Q: The target is a MerR family transcriptional regulator from Actinomycetes, possibly just one domain of it: MAVASELTGVNPPMLRAYEAKGLITPHRTAGGTRRYSADDIADVNRISDLLDEGLNLAGVEAVLDLEEQNRALRAENDRLRKGPQTRDQDGDSDGDSDGD

The starting binder is an antibody Fv: VH: QVQLPESGPRLVKPSETLSLTCSVSGESISNSKLAWTWIRQHPGKGLEWIGNILSNGQTNYSPSLKTRLTISIDTSKNQFYLRLNSATAADTAVYYCARSYAYRTRNYYLYVGLDVWGQGTTVTVSS VL: DIVMTQSPLSLPVTPGEPASISCRSSQSLLDPLEFNFLDWYLQKPGQSPQLLIYLADLRDSGVPDRFSGSGSGTYFTLKISRVEAEDVGVYYCMQGLQTPLTFGQGTKVEIK

Co-folded model of the target and the binder:
């Protein structure tokens, strides 16, 4: 919690609110402590950037969805350009957001 | 852990200045994600927000008190202060300091979670 | 200023039974970020207020799960699923959307 708050600049109550809205899903330890992955930190930072641009949460969700779809389409496009005989690594579709 | 004891004179004469100190321990008052808040409660009545201050010195005041009110911060002492000029009997109340989270939007701040409160100090304004 | 109106103002309860308190705001508390800036506080006799619920439905750390908040926009509810003797005191809602921050009048919960 405190480390994620420091790294993102987002207050702990708002990090909890993002989780409650389903915008992030941090891992929980056996003791119930939240652990924020590097991907969670990146998602929080992206949410903050979009909110600073004036989007509401519905707009943020829509942009995050479109960015994920764009990443998936770009990965498939790259795989098709390199040819069907090349086995693709499964991780490509989960790469960093490039945005549209 | 985090504590916010209030201190200052408990008896204030009419027309004099009511002055209180909130001493913050267990965290830095310089935290830009927090707002430092004064709240009062008149005898037998509900809670009334007085105002707040952020670490950058920005203040917000209750409109009913604004002309008499100053809230200030001293980051080197980890303290913030309430000053209410021209006290009257109507200012007799329990005064609390508290912290909240301040969430900045594009144009303004929003406040949530007065999660730490001082124990309160009773100030009586009387001859 | 946003006016906060609580109902009821007095709520006698029997231990073990549920209780419900409502809070209505004169303006929507849903900000452009689609959070409801509504908190609930309990002031037990002789004590400072304590935070129970923030952003309408999130429990503060250490608050028992018998407390729950709900609502959106202008109407909010605090529920206690099974009242305990330690839950007596005055409950306040507060809006954090717009300065001046404003509290409801309070709801006094007491054992009948």
């Amino acid at each position: 919690m405190a480390v994620a708050s420091e790294l993102t600049g987002v207050n702990p109550p708002m990090l909890r609110a993002y989780e409650a809205k389903g915008l992030i899903t941090p891992h929980r330890t056996a003791g119930g402590t939240r652990r924020y992955s590097a991907d969670d930190i990146a998602d929080v930072n992206r949410i903050s950037d979009l909110l600073d641009e004036g989007l509401n949460l519905a707009g943020v969700e829509a942009v995050l969805d479109l960015e994920e779809q764009n990443r998936a389409l770009r990965a498939e496009n790259d795989r098709l350009r390199k040819g069907p005989q090349t086995r693709d690594q499964d991780g490509d579709s989960d790469g960093d957001s490039d945005g549209d | 852990q985090v504590q916010l004891p209030e201190s200052g004179p408990r008896l204030v004469k009419p027309s004099e200045t009511l002055s209180l100190t909130c001493s913050v321990s267990g965290e830095s008052i310089s935290n830009s994600k927090l707002a430092w808040t004064w709240i009062r409660q008149h005898p037998g009545k509900g809670l009334e927000w007085i105002g707040n201050i952020l670490s950058n010195g920005q203040t917000n005041y209750s409109p009913s008190l604004k002309t008499r009110l100053t809230i200030s911060i001293d980051t080197s002492k980890n303290q913030f202060y309430l000053r209410l000029n021209s006290a009257t009997a109507a200012d007799t109340a329990v005064y609390y300091c508290a912290r909240s989270y301040a969430y900045r939007t594009r144009n303004y701040y929003l406040y949530v979670g007065l999660d730490v409160w001082g124990q309160g100090t009773t100030v009586t304004v009387s001859s | 200023d946003i006016v906060m109106t609580q109902s009821p103002l007095s709520l006698p309860v029997t231990p073990g039974e549920p209780a419900s308190i409502s809070c209505r705001s004169s303006q929507s508390l849903l900000d452009p970020l689609e959070f409801n800036f509504l908190d609930w506080y309990l002031q037990k006799p002789g004590q400072s207020p304590q935070l129970l619920i923030y952003l309408a439905d999130l429990r503060d750390s250490g608050v028992p799960d018998r407390f729950s908040g709900s609502g959106s926009g202008t109407y909010f509810t605090l529920k206690i699923s099974r009242v305990e003797a330690e839950d007596v005191g005055v409950y306040y809602c507060m809006q954090g959307l717009q300065t001046p921050l404003t509290f409801g009048q309070g709801t006094k919960v007491e054992i009948k």

What is the site like?

A: It is mostly helical, running from S5 to L23 and from I47 to V60. All structures and binding effects here are computed predictions, not measurements. Numbering is sequential along each chain, and residues without a heavy-chain or light-chain label are the target's. Each candidate is built on and compared with the template, the best design so far.

Q: Light-chain S61 in CDR-L2 only grazes R16. What is predicted for target engagement with S61->G?

A: Probably no change, so the template stays. Glycine grazes R16 too, suggesting that the hydroxyl contributes little.

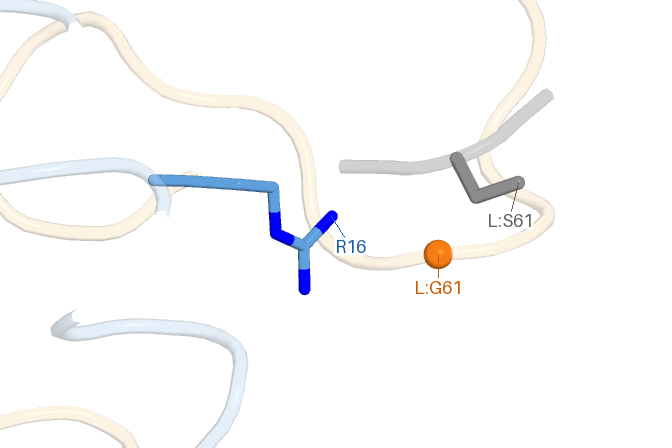
Light-chain S61->G beside R16, with the old side chain gray, the new orange and the target blue. Dashes in these pictures mark polar contacts in a single prediction; the text goes by what most predictions agree on, which may be fewer bonds.

Q: Heavy-chain Y101 rests on N11, P12 and P13, and light-chain L58 on A17. Is binding stronger or weaker with heavy-chain Y101->Q + light-chain L58->D?

A: Predicted weaker, with no reliable pose. Polar replacements may suit these packing roles poorly, but neither can be blamed alone.

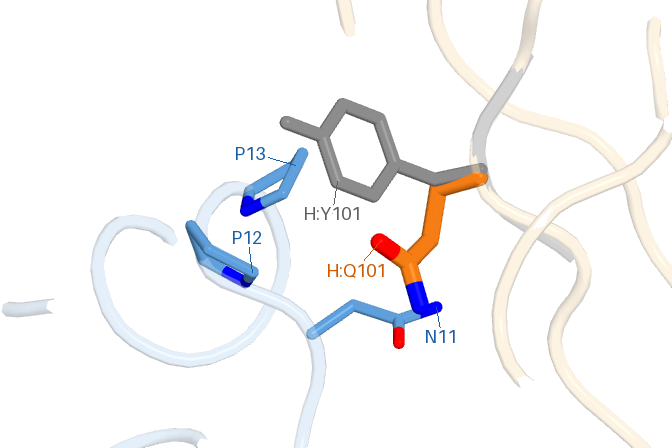
Heavy-chain Y101->Q, overlaid on the template's pose, with N11, P12 and P13.

Q: Light-chain F35 in CDR-L1 touches M14, A17, Y18, K21 and L57. What does F35->I do?

A: It greatly strengthens predicted binding, and this candidate becomes the template. Isoleucine keeps all those contacts except L57, which now forms a backbone-to-backbone hydrogen bond with light-chain P32. Heavy-chain K33 gains a salt bridge to E6, while light-chain E34 loses N56. The smaller hydrophobic side chain may let the loop settle closer.

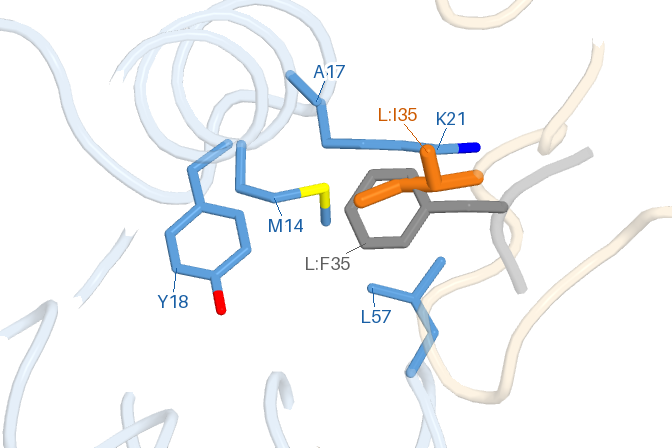
Light-chain F35->I among M14, A17, Y18, K21 and L57.

Q: Light-chain E34 lies against L57, and its backbone hydrogen-bonds to K21. Is E34->P harmful or helpful?

A: Very harmful, by prediction. The K21 bond survives, but the L57 contact goes, as does the bond between light-chain P32 and L57. Losing glutamate's charge, or proline's stiffening of the loop, may be responsible.

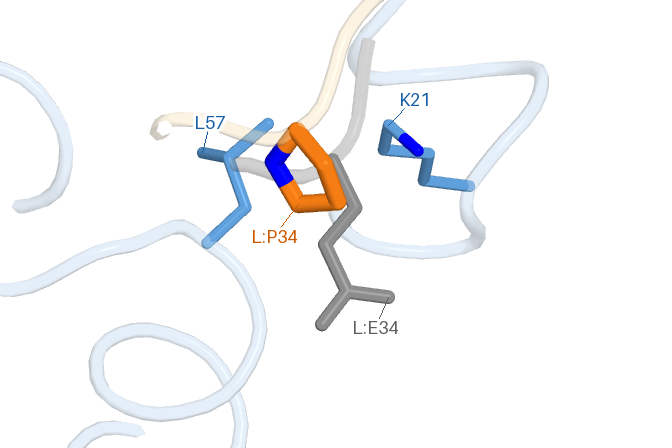
Light-chain E34->P with K21 and L57.

Q: Light-chain Y54, a framework residue, hydrogen-bonds to R16, and both it and light-chain L55 touch P13. What should Y54->W + L55->I mean for engagement?

A: Probably much weaker engagement, and no dependable pose is predicted. The bulkier ring or the branching near the backbone may fit poorly against P13; their effects cannot be separated.

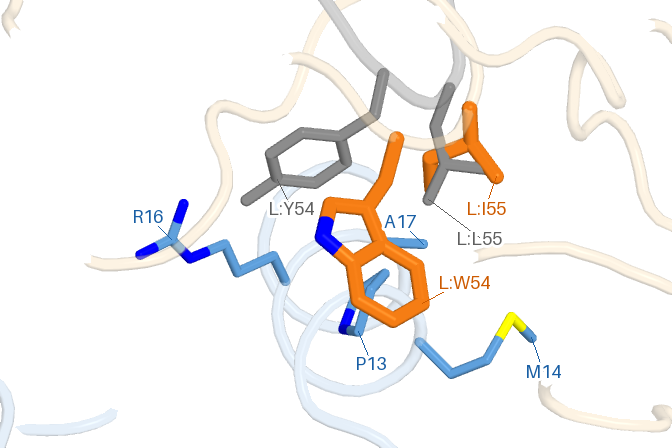
Light-chain Y54->W + L55->I with P13, M14, R16 and A17.

Q: Heavy-chain Y108 in CDR-H3 has no lasting target contact. Stronger or weaker with Y108->G?

A: Predicted stronger, so it joins the template. Glycine makes no lasting contact either, while heavy-chain R106 gains contact with G54 and loses its own backbone's hydrogen bond to D52. The loop may bend more favorably, though the contacts leave the gain largely unexplained.

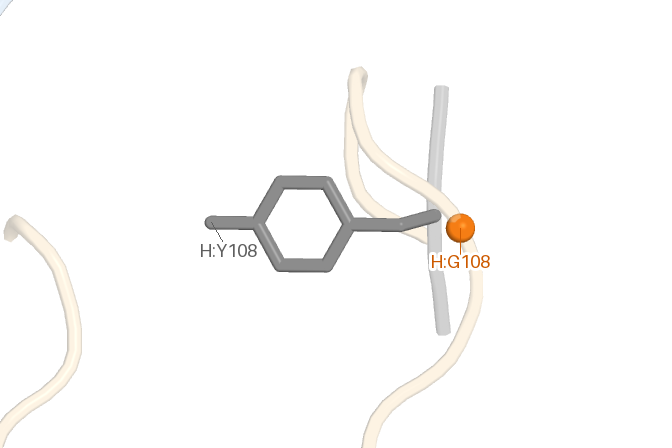
Heavy-chain Y108->G, with no target residue near enough to draw.

Q: Light-chain E34 still meets K21 and L57. What does E34->M do to binding?

A: It sharply weakens predicted binding. Both contacts remain, but heavy-chain K33 loses its backbone hydrogen bond to N11. Since proline also fares badly, glutamate's charge or polarity may matter, although the local contacts do not show how.

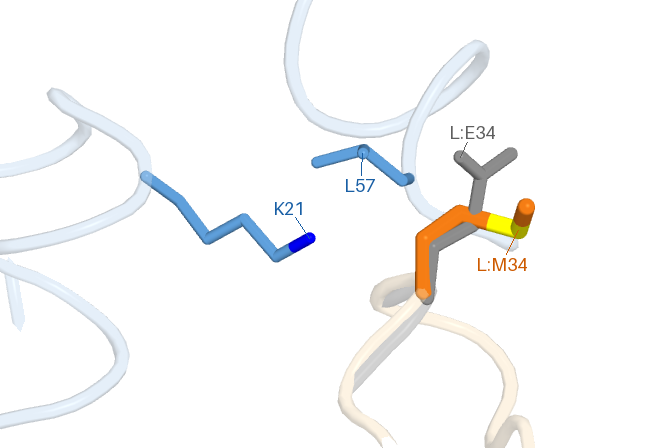
Light-chain E34->M with K21 and L57.

Q: Heavy-chain K33 in CDR-H1 touches S5 and G9 besides bonding to N11; heavy-chain R104 has no persistent contact. Is K33->Q + R104->P harmful or helpful?

A: Neither, the predictions suggest, and the template stays. Glutamine hydrogen-bonds to S5 and touches N11, proline finds no partner, and heavy-chain R106 loses D52. Gains and losses may cancel.

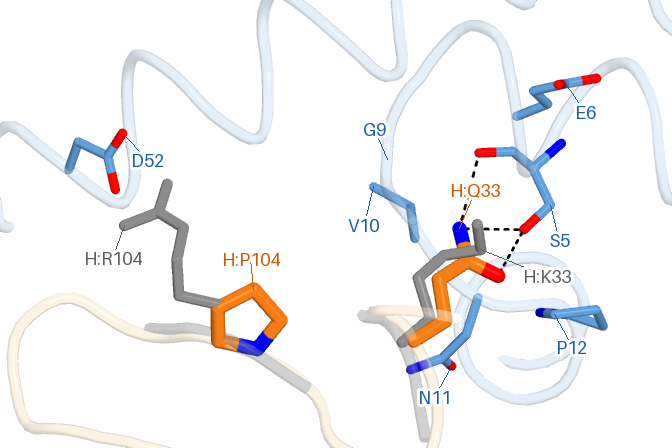
Heavy-chain K33->Q + R104->P with S5, G9, N11 and D52.

Q: Light-chain L58 in CDR-L2 now rests on R16 and A17. What consequence is expected from L58->K?

A: Probably no change in engagement, so leucine stays. Lysine keeps both contacts, its hydrocarbon stem presumably standing in for leucine.

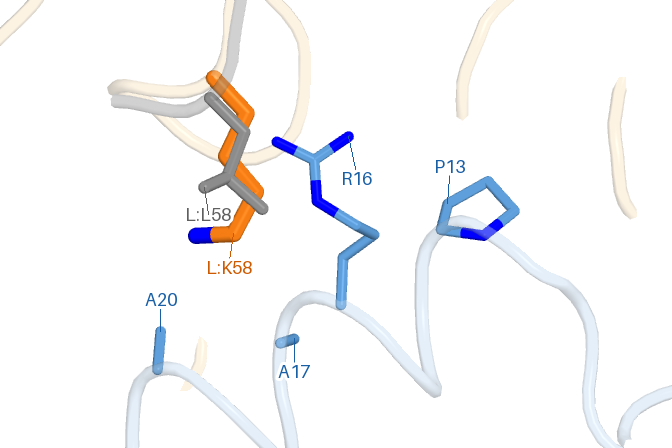
Light-chain L58->K with P13, R16, A17 and A20.

Q: Light-chain L33 sits among Y18, L23, L51, L57 and V60. Stronger or weaker with L33->I?

A: Predicted far weaker. Isoleucine retains only L51, and heavy-chain Y103 loses its hydrogen bond to Y18. The isomers are similarly hydrophobic, so this pocket seems to select by shape.

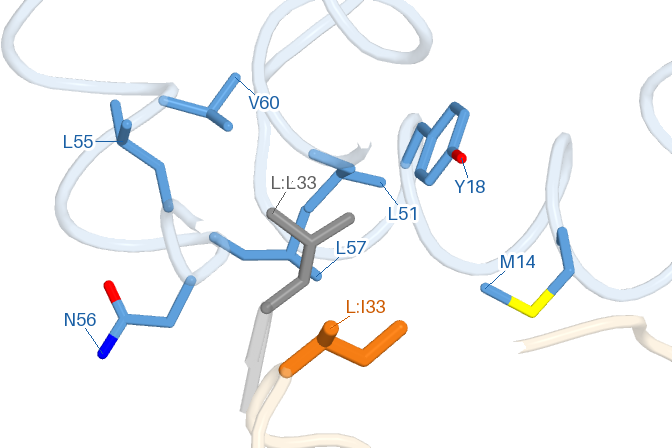
Light-chain L33->I with Y18, L51, L57 and V60.

Q: With light-chain L33 in that pocket and heavy-chain Y101 on N11, P12 and P13, what does heavy-chain Y101->W + light-chain L33->Y do?

A: It greatly weakens modelled binding. Tryptophan preserves its position's contacts, whereas the new tyrosine reaches only L51. That ring may be too large for the pocket, though the pairing leaves the blame uncertain.

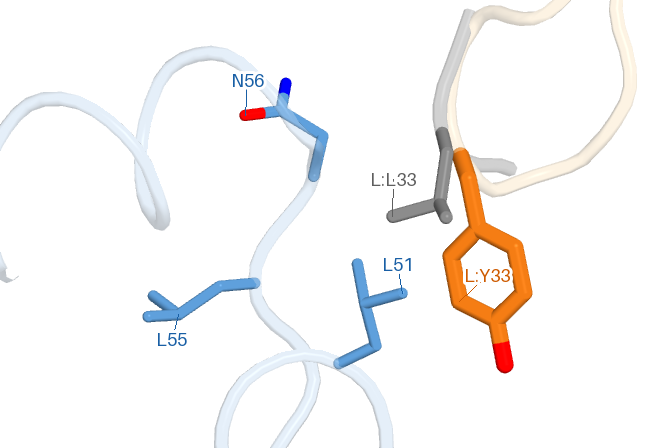
Light-chain L33->Y with target L51, L55 and N56, the old binder overlaid on the new pose.

Q: Is light-chain L33->M + L58->S, replacing the pocket leucine and the one against R16 and A17, harmful or helpful?

A: Very harmful, as computed. Methionine keeps the pocket contacts except L23, serine has no stable contact, and light-chain I35 loses M14. Looser packing at either position could explain it.

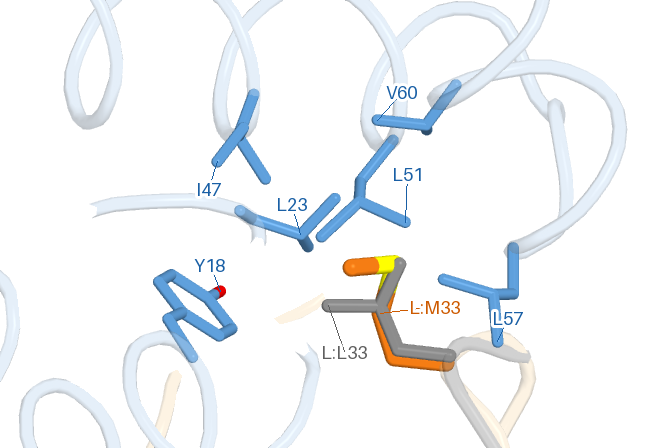
Light-chain L33->M with Y18, L23, I47, L51, L57 and V60.

Q: Heavy-chain R104 lacks a regular partner, and light-chain L58 touches R16 and A17. What is the prediction for heavy-chain R104->P + light-chain L58->F?

A: Probably unchanged engagement, so neither is kept. Proline still has no partner, and phenylalanine adds A20, suggesting that extra coverage there buys little.

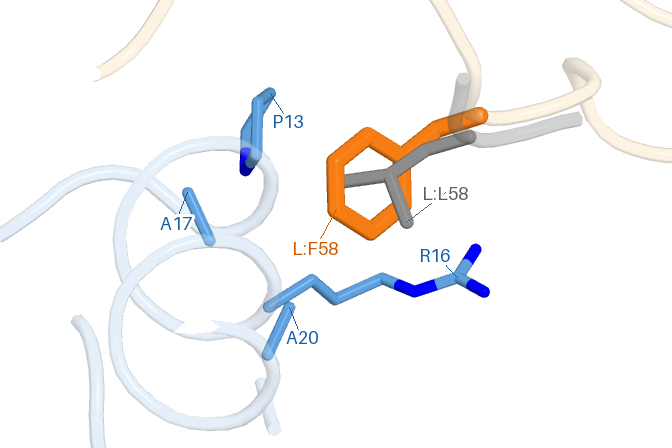
Light-chain L58->F with P13, R16, A17 and A20.

Q: Light-chain F37 in CDR-L1 leans on M14. Stronger or weaker with F37->Y?

A: Predicted weaker. Tyrosine still touches M14, but light-chain I35 no longer does, and heavy-chain R106 loses its hydrogen bond to the D52 backbone. The added hydroxyl may disturb the nonpolar packing around M14.

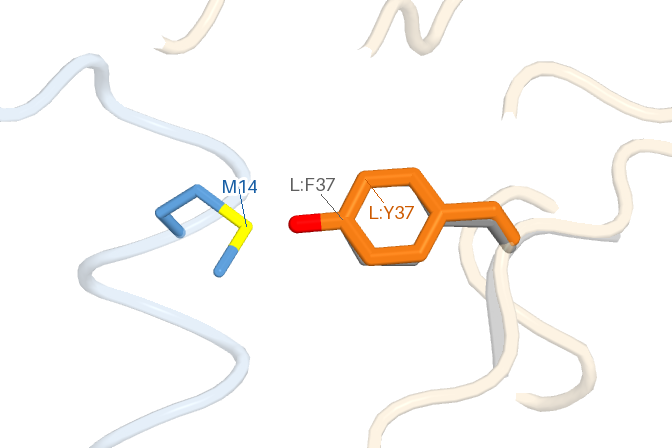
Light-chain F37->Y beside M14.

Q: Heavy-chain K33 touches S5 and G9, with its backbone bonded to N11; heavy-chain Y111 has no sustained contact. Is K33->L + Y111->F harmful or helpful?

A: Helpful, by prediction, and both enter the template. Leucine lies against S5, G9 and N11 without that bond, phenylalanine has no sustained contact, and light-chain L55 gains M14. Better nonpolar packing is plausible, but neither substitution earns the credit alone.

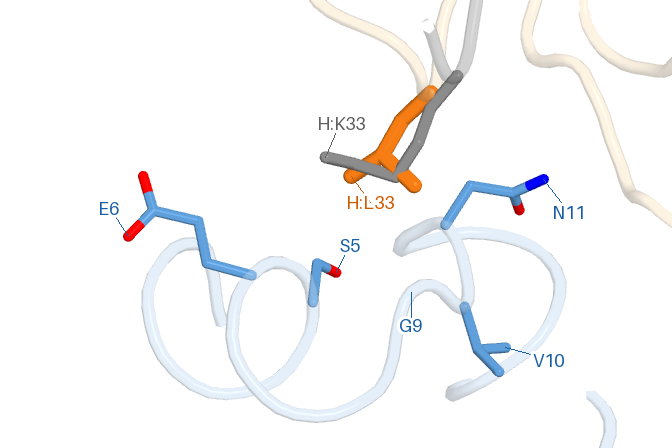
Heavy-chain K33->L with S5, E6, G9, V10 and N11.

Q: Which design is best overall?

A: The one carrying light-chain F35->I and heavy-chain K33->L + Y108->G + Y111->F. It is predicted to bind far better than the start, with a confidently modelled interface.

Its sequence is: VH: QVQLPESGPRLVKPSETLSLTCSVSGESISNSLLAWTWIRQHPGKGLEWIGNILSNGQTNYSPSLKTRLTISIDTSKNQFYLRLNSATAADTAVYYCARSYAYRTRNGYLFVGLDVWGQGTTVTVSS VL: DIVMTQSPLSLPVTPGEPASISCRSSQSLLDPLEINFLDWYLQKPGQSPQLLIYLADLRDSGVPDRFSGSGSGTYFTLKISRVEAEDVGVYYCMQGLQTPLTFGQGTKVEIK

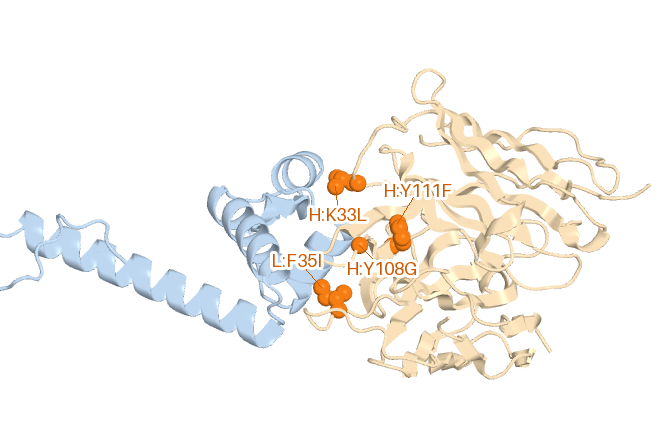
The final complex, with the target pale blue, the binder pale orange and the changed side chains as orange spheres.

Q: What does this target want from a binder?

A: The predictions favor closely fitted hydrophobic side chains in CDR-L1: light-chain L33 in the pocket of Y18, L23, L51, L57 and V60, with light-chain I35 and F37 against M14. They also favor keeping the acidic light-chain E34.

Around P13, they favor retaining heavy-chain Y101 and light-chain Y54 and L55, although these change only in pairs. Heavy-chain A102, Y103 and R106 supply hydrogen bonds to N11, Y18 and D52, respectively. Glycine is preferred at heavy-chain 108, as is heavy-chain L33 together with F111. Light-chain 58 tolerates long or bulky side chains, and light-chain 61 accepts glycine.

They argue against reshaping the pocket leucine, putting proline or methionine at light-chain 34, restoring phenylalanine at light-chain 35, or adding a hydroxyl at light-chain 37.